Student: What stands out about this site on the target, a DUF6894 family protein from Hyphomicrobiales?

Tutor: A helix glycine. Having no side chain, it leaves room beside the hydrophobic strands for a phenylalanine from our nanobody.

Student: The target sequence is: MSDTPHSQEDAFGLPPQPPSRRFYFDISDGEKLIVDDTGLELDGLQAAQDEAVRGLSEIAKDALPDGVRRDFIVEVRDEGGRKLLRASLSLTVEKL

The starting nanobody is: QVQLVESGGGLVQAGDSLRLACAASGITGVLLMMGWFRQAPGKEREYIARINFAFDITYYADSVKGRYTISRDNAKNTAYLQMNSLKPEDTANYYCAAVLLGLPSDSEDLYDYWGQGTQVTVSS

A model of the two together, with the target as the first chain:
Amino acid sequence: MSDTPHSQEDAFGLPPQPPSRRFYFDISDGEKLIVDDTGLELDGLQAAQDEAVRGLSEIAKDALPDGVRRDFIVEVRDEGGRKLLRASLSLTVEKL
Amino acid sequence: QVQLVESGGGLVQAGDSLRLACAASGITGVLLMMGWFRQAPGKEREYIARINFAFDITYYADSVKGRYTISRDNAKNTAYLQMNSLKPEDTANYYCAAVLLGLPSDSEDLYDYWGQGTQVTVSS
């Protein structure tokens, strides 16, 4: 079922804003995988990338290194399940 | 030692609301997610809701969607479950659980720690 209820311009003659999209943020530390089946509405791929990076910093801020390496990964998927980008953060501690 | 303490349970009438809280202490890894489960007498434990602390993304079981809201305190390791339009079939022990990242694990269980539970009883 389709309709065509769009305006080509806003009240000031500017192009319409792009529609927001829903992105899904799966999280892994190499042992656990937390699948996101709810997602967030964001204003496109750049916003999803910025959000993935911000979320990585939240994940890692309290990380306790108990070895020589620790990795955190956020994968961003679209509504169809297509993987769009992968952001990762690695922490390595070396004793000298 | 990590501990999860639930509070806010009690006896209410159908149609009432309750707010549960789960406070985490002694965190030694990355507290990524907190969730709520319930178990009625003679039934298996049922997943209800969870919240991802990194993105504030919330997840709900179909049985409670629209009636329950999970949230968290950004300054504390605490999750809240607001329960509205309560029904007698919501009567159960309510448990919170936590997912920690960044620690080695030899378990297939997603949730690393569990609280002792708080009773919610909804009379008809």

Tutor: We number each chain sequentially, without an antibody scheme. All structures and binding effects here come from computer prediction, not from experiments.

Student: Start with binder swaps Tyr59→Phe and Gly102→Pro. Tyr59 hydrogen-bonds to target Asp36 and rests against Asp36, Asp37 and Thr38, while the Gly102 backbone bonds to target Asp29 and Arg70.

Tutor: Predicted affinity is far lower, with no reliable placement on the target. Phenylalanine lacks the hydroxyl and proline lacks a backbone NH, so either could cost a hydrogen bond.

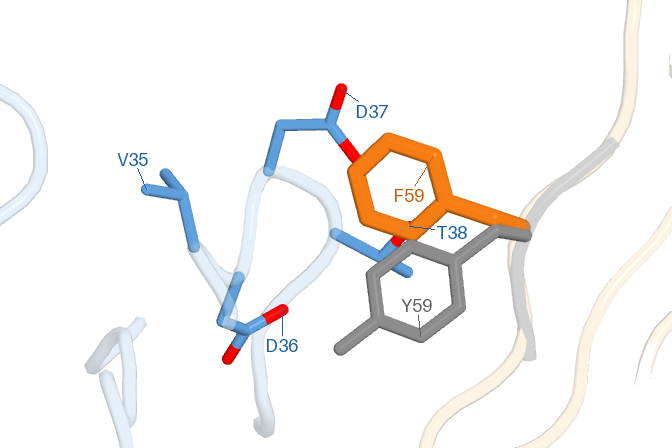
Tyr59→Phe overlaid on the starting pose near target Asp36 and Thr38, with the old side chain gray, the new one orange and target residues blue. These views use one predicted model apiece and draw its polar contacts as dashes; the text counts only contacts that most of the models share.

Student: What about Phe55→Tyr with Ser105→Gly? Binder Phe55 sits against that glycine, target Gly55, plus Phe25, Ile27, Glu51, Ala52 and Val74. Binder Ser105 grazes target Glu31 and Lys32.

Tutor: The pair is expected to hurt badly, and no clear pose emerges. A hydroxyl may be unwelcome in that largely nonpolar pocket, though the glycine could also loosen CDR3.

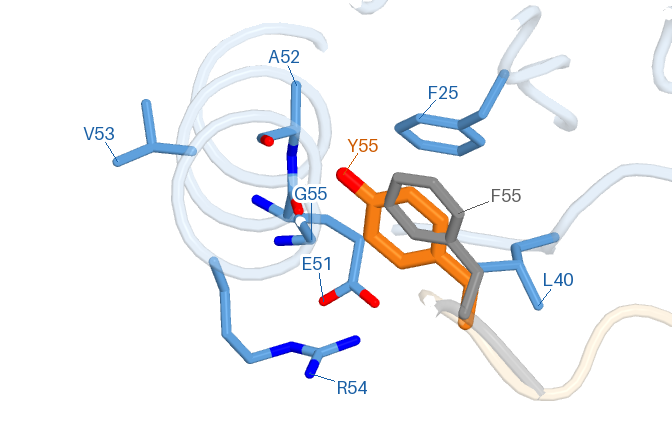
Phe55→Tyr overlaid on the starting pose near target Phe25, Glu51 and Gly55.

Student: And Gly29→Phe with Ile57→Val? Binder Gly29 brushes target Asp62 and Leu64, and Ile57 nestles against target Phe25, Asp36, Thr38 and Leu40.

Tutor: This variant is predicted to destabilize the complex severely, leaving its arrangement uncertain. Added bulk at 29 or lost packing at 57 could be responsible.

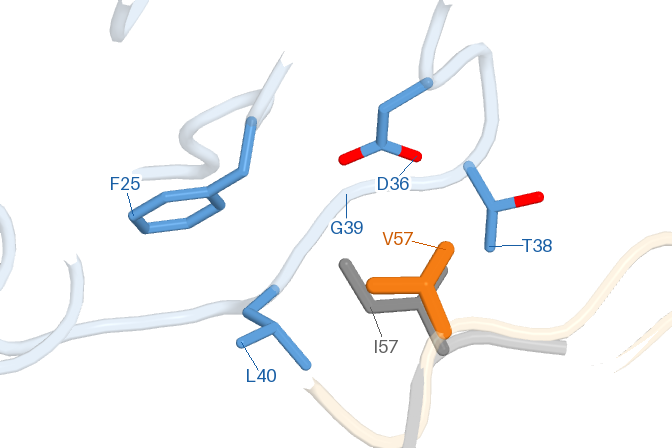
Ile57→Val overlaid on the starting pose near target Phe25, Thr38 and Leu40.

Student: Binder Thr28 has no consistent contact with the target. What does Thr28→Gly do?

Tutor: It is predicted to be very harmful, and the nanobody finds no dependable position. Contacts don't explain this; perhaps glycine makes CDR1 too flexible.

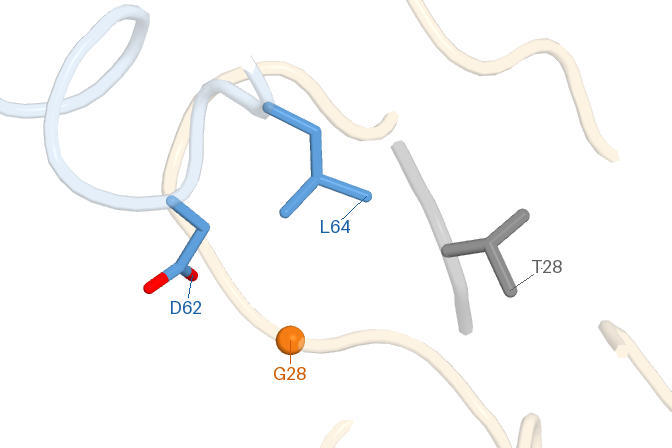
Thr28→Gly overlaid on the starting pose near target Asp62 and Leu64.

Student: How about Leu103→Val with Pro104→Trp in CDR3? Leu103 skims target Asp29 and Arg70, and Pro104 has no regular partner.

Tutor: Predicted affinity drops steeply, without a trustworthy pose. Either swap might reshape the loop that presents the neighboring Gly102 backbone.

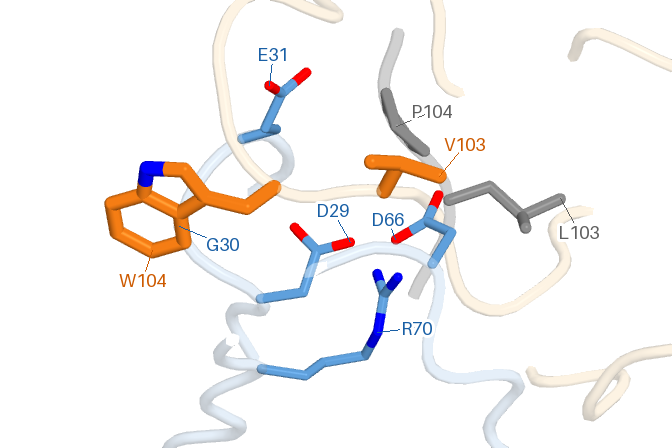
Leu103→Val and Pro104→Trp overlaid on the starting pose near target Asp29, Glu31 and Arg70.

Student: Take Ile57→Leu with Pro104→Leu. That changes the binder isoleucine lying on target Phe25 and Leu40, and the same free proline.

Tutor: Together they are expected to hurt greatly, and the docking is unresolved. Leucine branches differently from isoleucine and may fit poorly, but losing the proline's rigidity could matter as much.

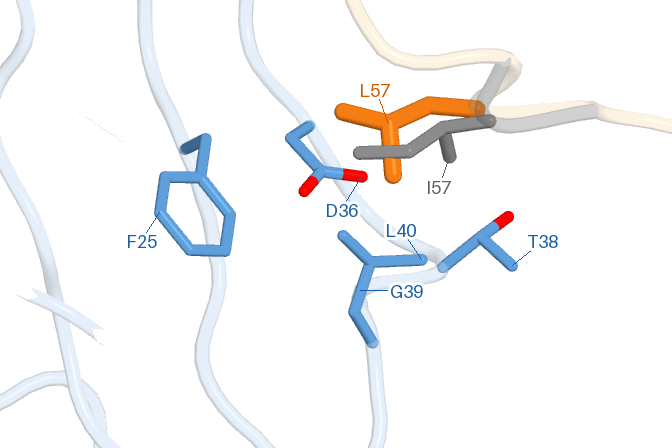
Ile57→Leu overlaid on the starting pose near target Phe25, Thr38 and Leu40.

Student: What of Gly29→Tyr with Tyr59→Asn? Those are the binder glycine near target Asp62 and the tyrosine bonded to target Asp36.

Tutor: The combination is predicted to be highly harmful, with no settled binding mode. Asparagine can hydrogen-bond but probably lacks the reach, and a ring at 29 may crowd CDR1.

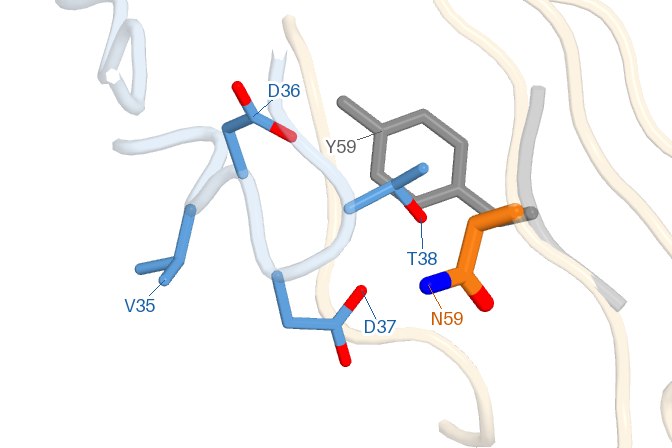
Tyr59→Asn overlaid on the starting pose near target Asp36, Asp37 and Thr38.

Student: And Gly29→Ser alone, at that light contact with target Asp62 and Leu64?

Tutor: Predicted affinity is again much lower, and the pose is uncertain. Since all three replacements fare poorly, including this small one, the loop may need a backbone shape that glycine adopts most easily.

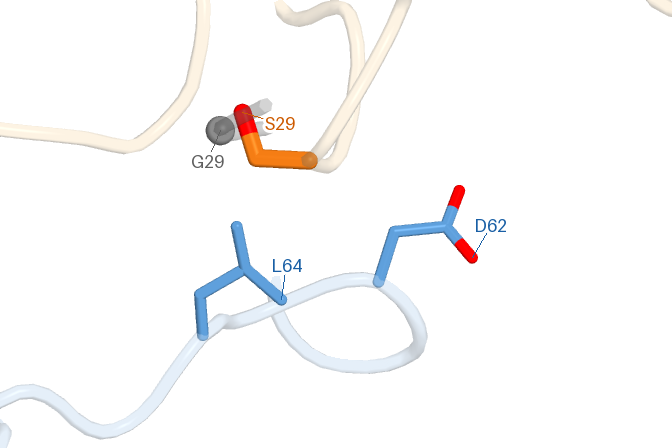
Gly29→Ser overlaid on the starting pose near target Asp62 and Leu64.

Student: Binder Asp112 forms a salt bridge with target Lys32. What happens with Asp112→Trp?

Tutor: It is predicted to destabilize the complex greatly, and no convincing arrangement appears. Tryptophan is bulky and uncharged, so the lysine presumably loses its partner.

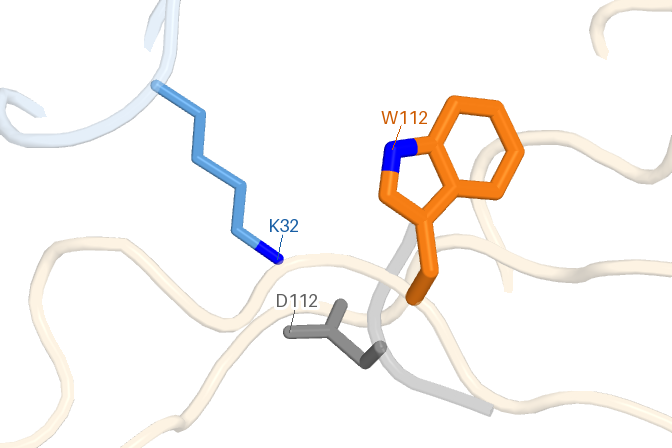
Asp112→Trp overlaid on the starting pose near target Lys32.

Student: What about Phe55→Met, in the pocket between target Gly55 and Phe25?

Tutor: That is expected to hurt a great deal, with no firm placement. Methionine is hydrophobic too, which suggests that the pocket needs the flat, rigid shape of a ring as well.

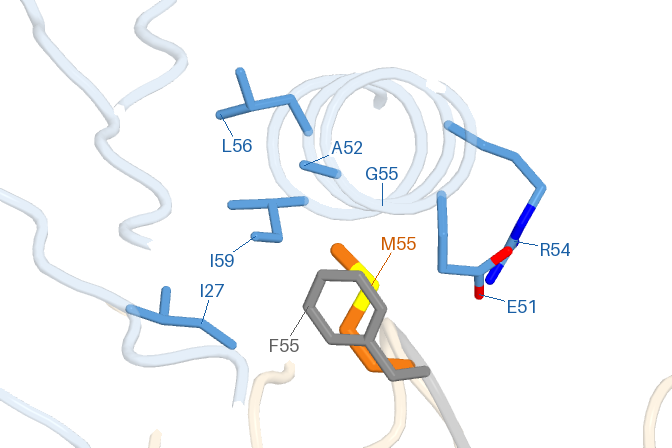
Phe55→Met overlaid on the starting pose near target Ile27, Ala52 and Gly55.

Student: And Tyr59→Leu, where the binder ring lies along target Asp36 to Thr38?

Tutor: Predicted affinity falls sharply, and the pose cannot be trusted. This swap isolates position 59. Leucine has neither ring nor hydroxyl, and probably suits that polar, acidic loop poorly.

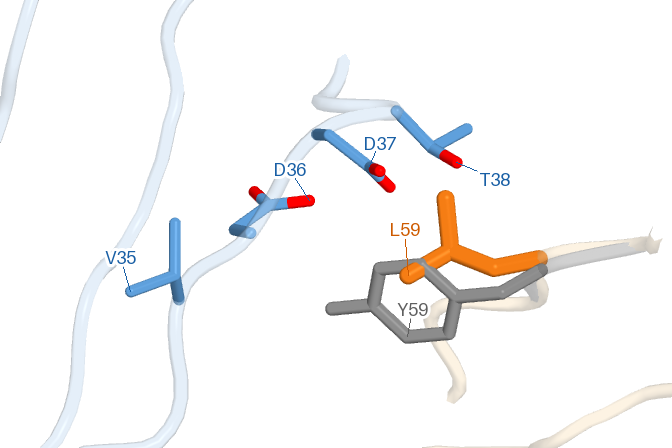
Tyr59→Leu overlaid on the starting pose near target Asp36, Asp37 and Thr38.

Student: How does Phe55→Trp fare against target Phe25, Ile27 and the helix?

Tutor: It is predicted to be strongly harmful, leaving no credible pose. The double ring may be too large. Alongside the tyrosine and methionine variants, this suggests a pocket closely matched to phenylalanine. The starting design remains the current lead.

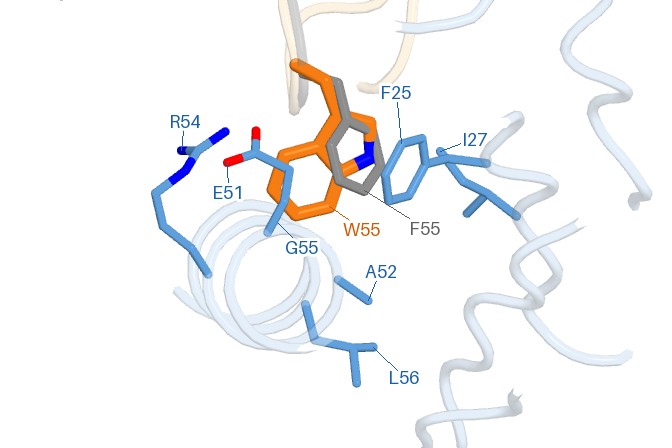
Phe55→Trp overlaid on the starting pose near target Phe25, Ile27 and Gly55.

Student: Consider Asp56→Pro with Leu100→Ala. Binder Asp56 makes no lasting contact, and Leu100 bonds through its backbone to target Lys32.

Tutor: The pair is predicted to be helpful and becomes the current lead. Pro56 packs against target Leu40, and Ala100 keeps the backbone bond. Binder Asn74 gains a hydrogen bond to target Glu58, while Tyr59 stops packing against target Asp36. Proline may steady CDR2 while removing a negative charge near an acidic surface, but neither swap can be credited alone.

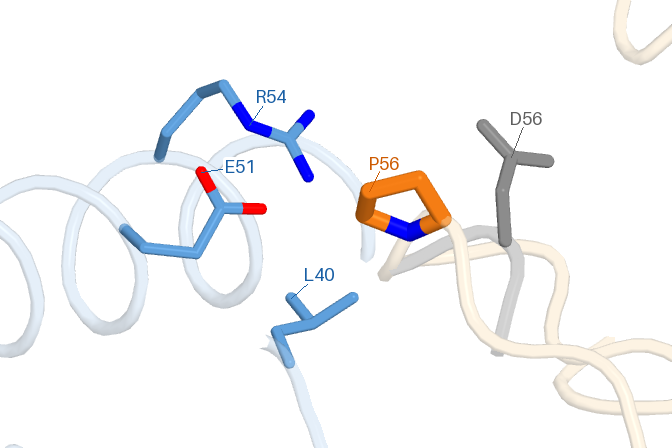
Asp56→Pro with target Leu40, Glu51 and Arg54.

Student: On that lead, what about Phe53→His with Pro104→Glu? Binder Phe53 just reaches target Glu58, and Pro104 now brushes target Glu31 and Arg70.

Tutor: Predicted affinity is lower. His53 hydrogen-bonds to target Asp62 and binder Leu32 gains packing on target Ile59, but Glu104 holds no contact and Asn74 loses its bond. The gains may be outweighed by a looser CDR3 or an added acid near target Glu31.

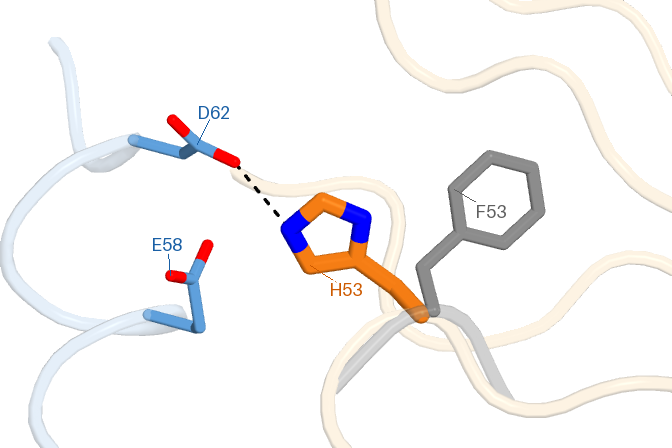
Phe53→His with target Glu58 and Asp62.

Student: And Asn52→Leu with Phe53→Trp? Binder Asn52 lightly touches target Ile27, as Phe53 does target Glu58.

Tutor: These are expected to hurt considerably. Leu52 only grazes target Ile27 and Ile34, and Trp53 finds no stable partner. Binder Leu32 gains packing on target Ile59, and Arg50 bonds to target Thr38. The contacts don't account for so large a loss; the shape of CDR2 may suffer.

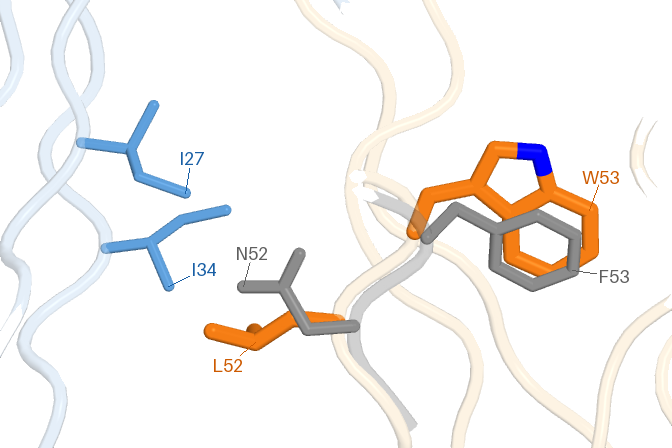
Asn52→Leu and Phe53→Trp with target Ile27 and Ile34.

Student: What does Ala54→Tyr do? Binder Ala54 lies on target Gly55 and Ile59, with a backbone bond to target Arg54.

Tutor: It is predicted to stabilize the complex and joins Pro56 and Ala100 in the current lead. Tyr54 keeps the backbone bond, packs along target Glu58, Ile59 and Asp62, and hydrogen-bonds to Asp62. Covering more helix while reaching an acid probably outweighs the loss of binder Asn74's bond to target Glu58.

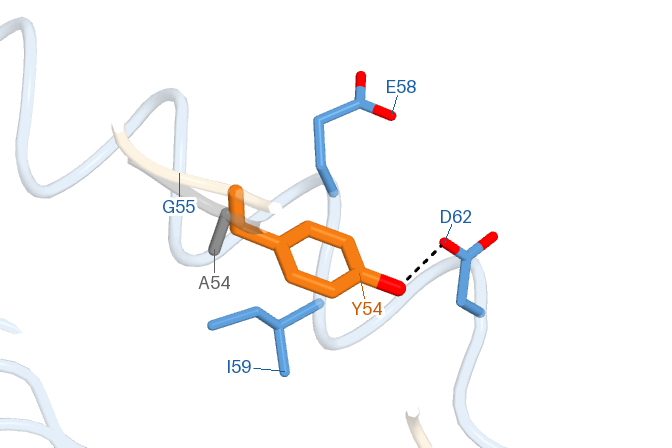
Ala54→Tyr with target Gly55, Glu58, Ile59 and Asp62.

Student: Then Tyr54→Val, replacing the ring that spans target Glu58 to Asp62?

Tutor: Predicted affinity is far lower, with no well-defined pose. Lost reach may be only part of it, since the smaller alanine was tolerated. Valine branches close to the backbone and could crowd the helix or strain the turn.

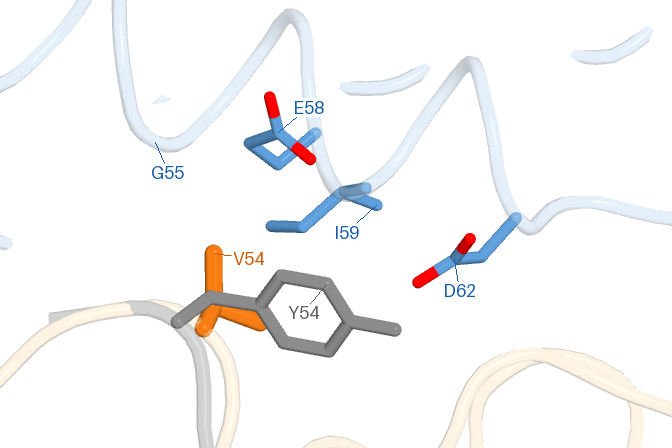
Tyr54→Val overlaid on the current lead's pose near target Glu58, Ile59 and Asp62.

Student: Binder Val30 now rests on target Asp62 and Ala63. What about Val30→Thr?

Tutor: It is predicted to be harmless but no real gain, so valine stays. Thr30 retains the contact with target Ala63, and binder Arg50 gains a salt bridge to target Asp37 and a hydrogen bond to Thr38. Meanwhile binder Ile57 loses target Asp36, Thr58 its backbone bond to target Thr38, and Leu101 its packing on target Phe72. Threonine has valine's shape, and the other shifts may cancel out.

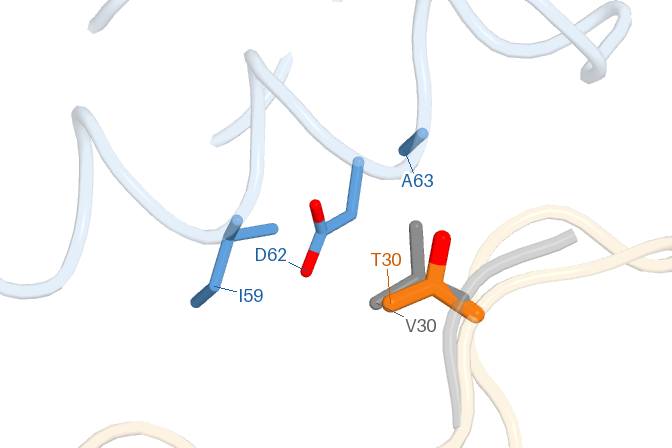
Val30→Thr with target Ile59, Asp62 and Ala63.

Student: And Leu101→Glu? Binder Leu101 lies against target Asp29 and Phe72.

Tutor: That swap is predicted to be very harmful. Glu101 forms a salt bridge with target Arg70 but sits close to the like-charged Asp29. Binder Arg50 gains a bridge to target Asp37, and Leu32 loses its packing on target Ile27. Repulsion and lost hydrophobic cover probably cost more than the bridges return.

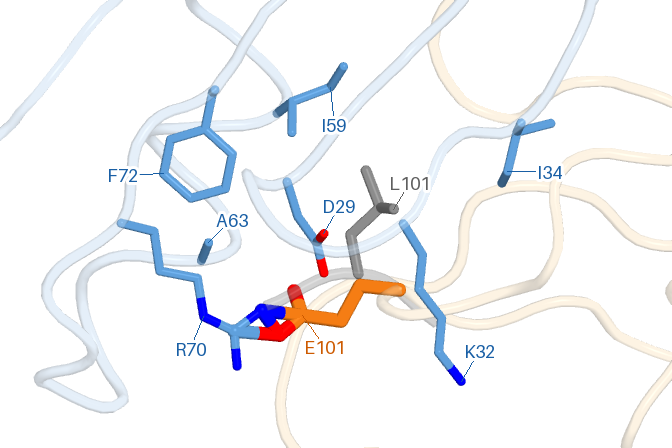
Leu101→Glu with target Asp29, Arg70 and Phe72.

Student: Which design comes out best overall?

Tutor: The one carrying Ala54→Tyr, Asp56→Pro and Leu100→Ala. Its predicted affinity is far higher than at the start, and its interface is modelled with confidence. Its sequence is: QVQLVESGGGLVQAGDSLRLACAASGITGVLLMMGWFRQAPGKEREYIARINFYFPITYYADSVKGRYTISRDNAKNTAYLQMNSLKPEDTANYYCAAVALGLPSDSEDLYDYWGQGTQVTVSS

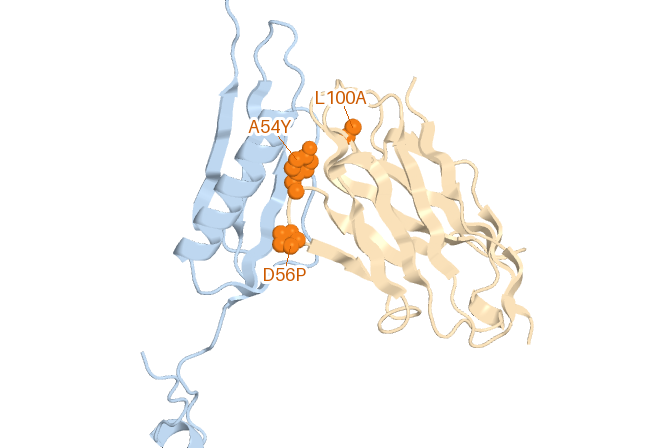
The final complex, with the target pale blue, the binder pale orange and the changed side chains as orange spheres.

Student: So what does this target want from a binder?

Tutor: The predictions favor a CDR2 core with phenylalanine at 55 in the pocket by target Gly55, and tyrosine at 54 along the helix, reaching target Asp62. Binder Pro56 and Ile57 cover target Leu40, though their swaps were only examined in pairs. In CDR3, they favor a hydrophobic Leu101 against target Phe72 and an acidic Asp112 opposite target Lys32. Binder Thr58, Ala100 and Gly102 supply backbone bonds, and position 30 accepts valine or threonine.

They also favor keeping binder Thr28, Gly29 and Tyr59, although none is a main contact in the final complex. Avoid resizing the ring at 55, valine at 54 and an acid beside target Asp29, and don't assume that an extra hydrogen bond or salt bridge raises predicted affinity.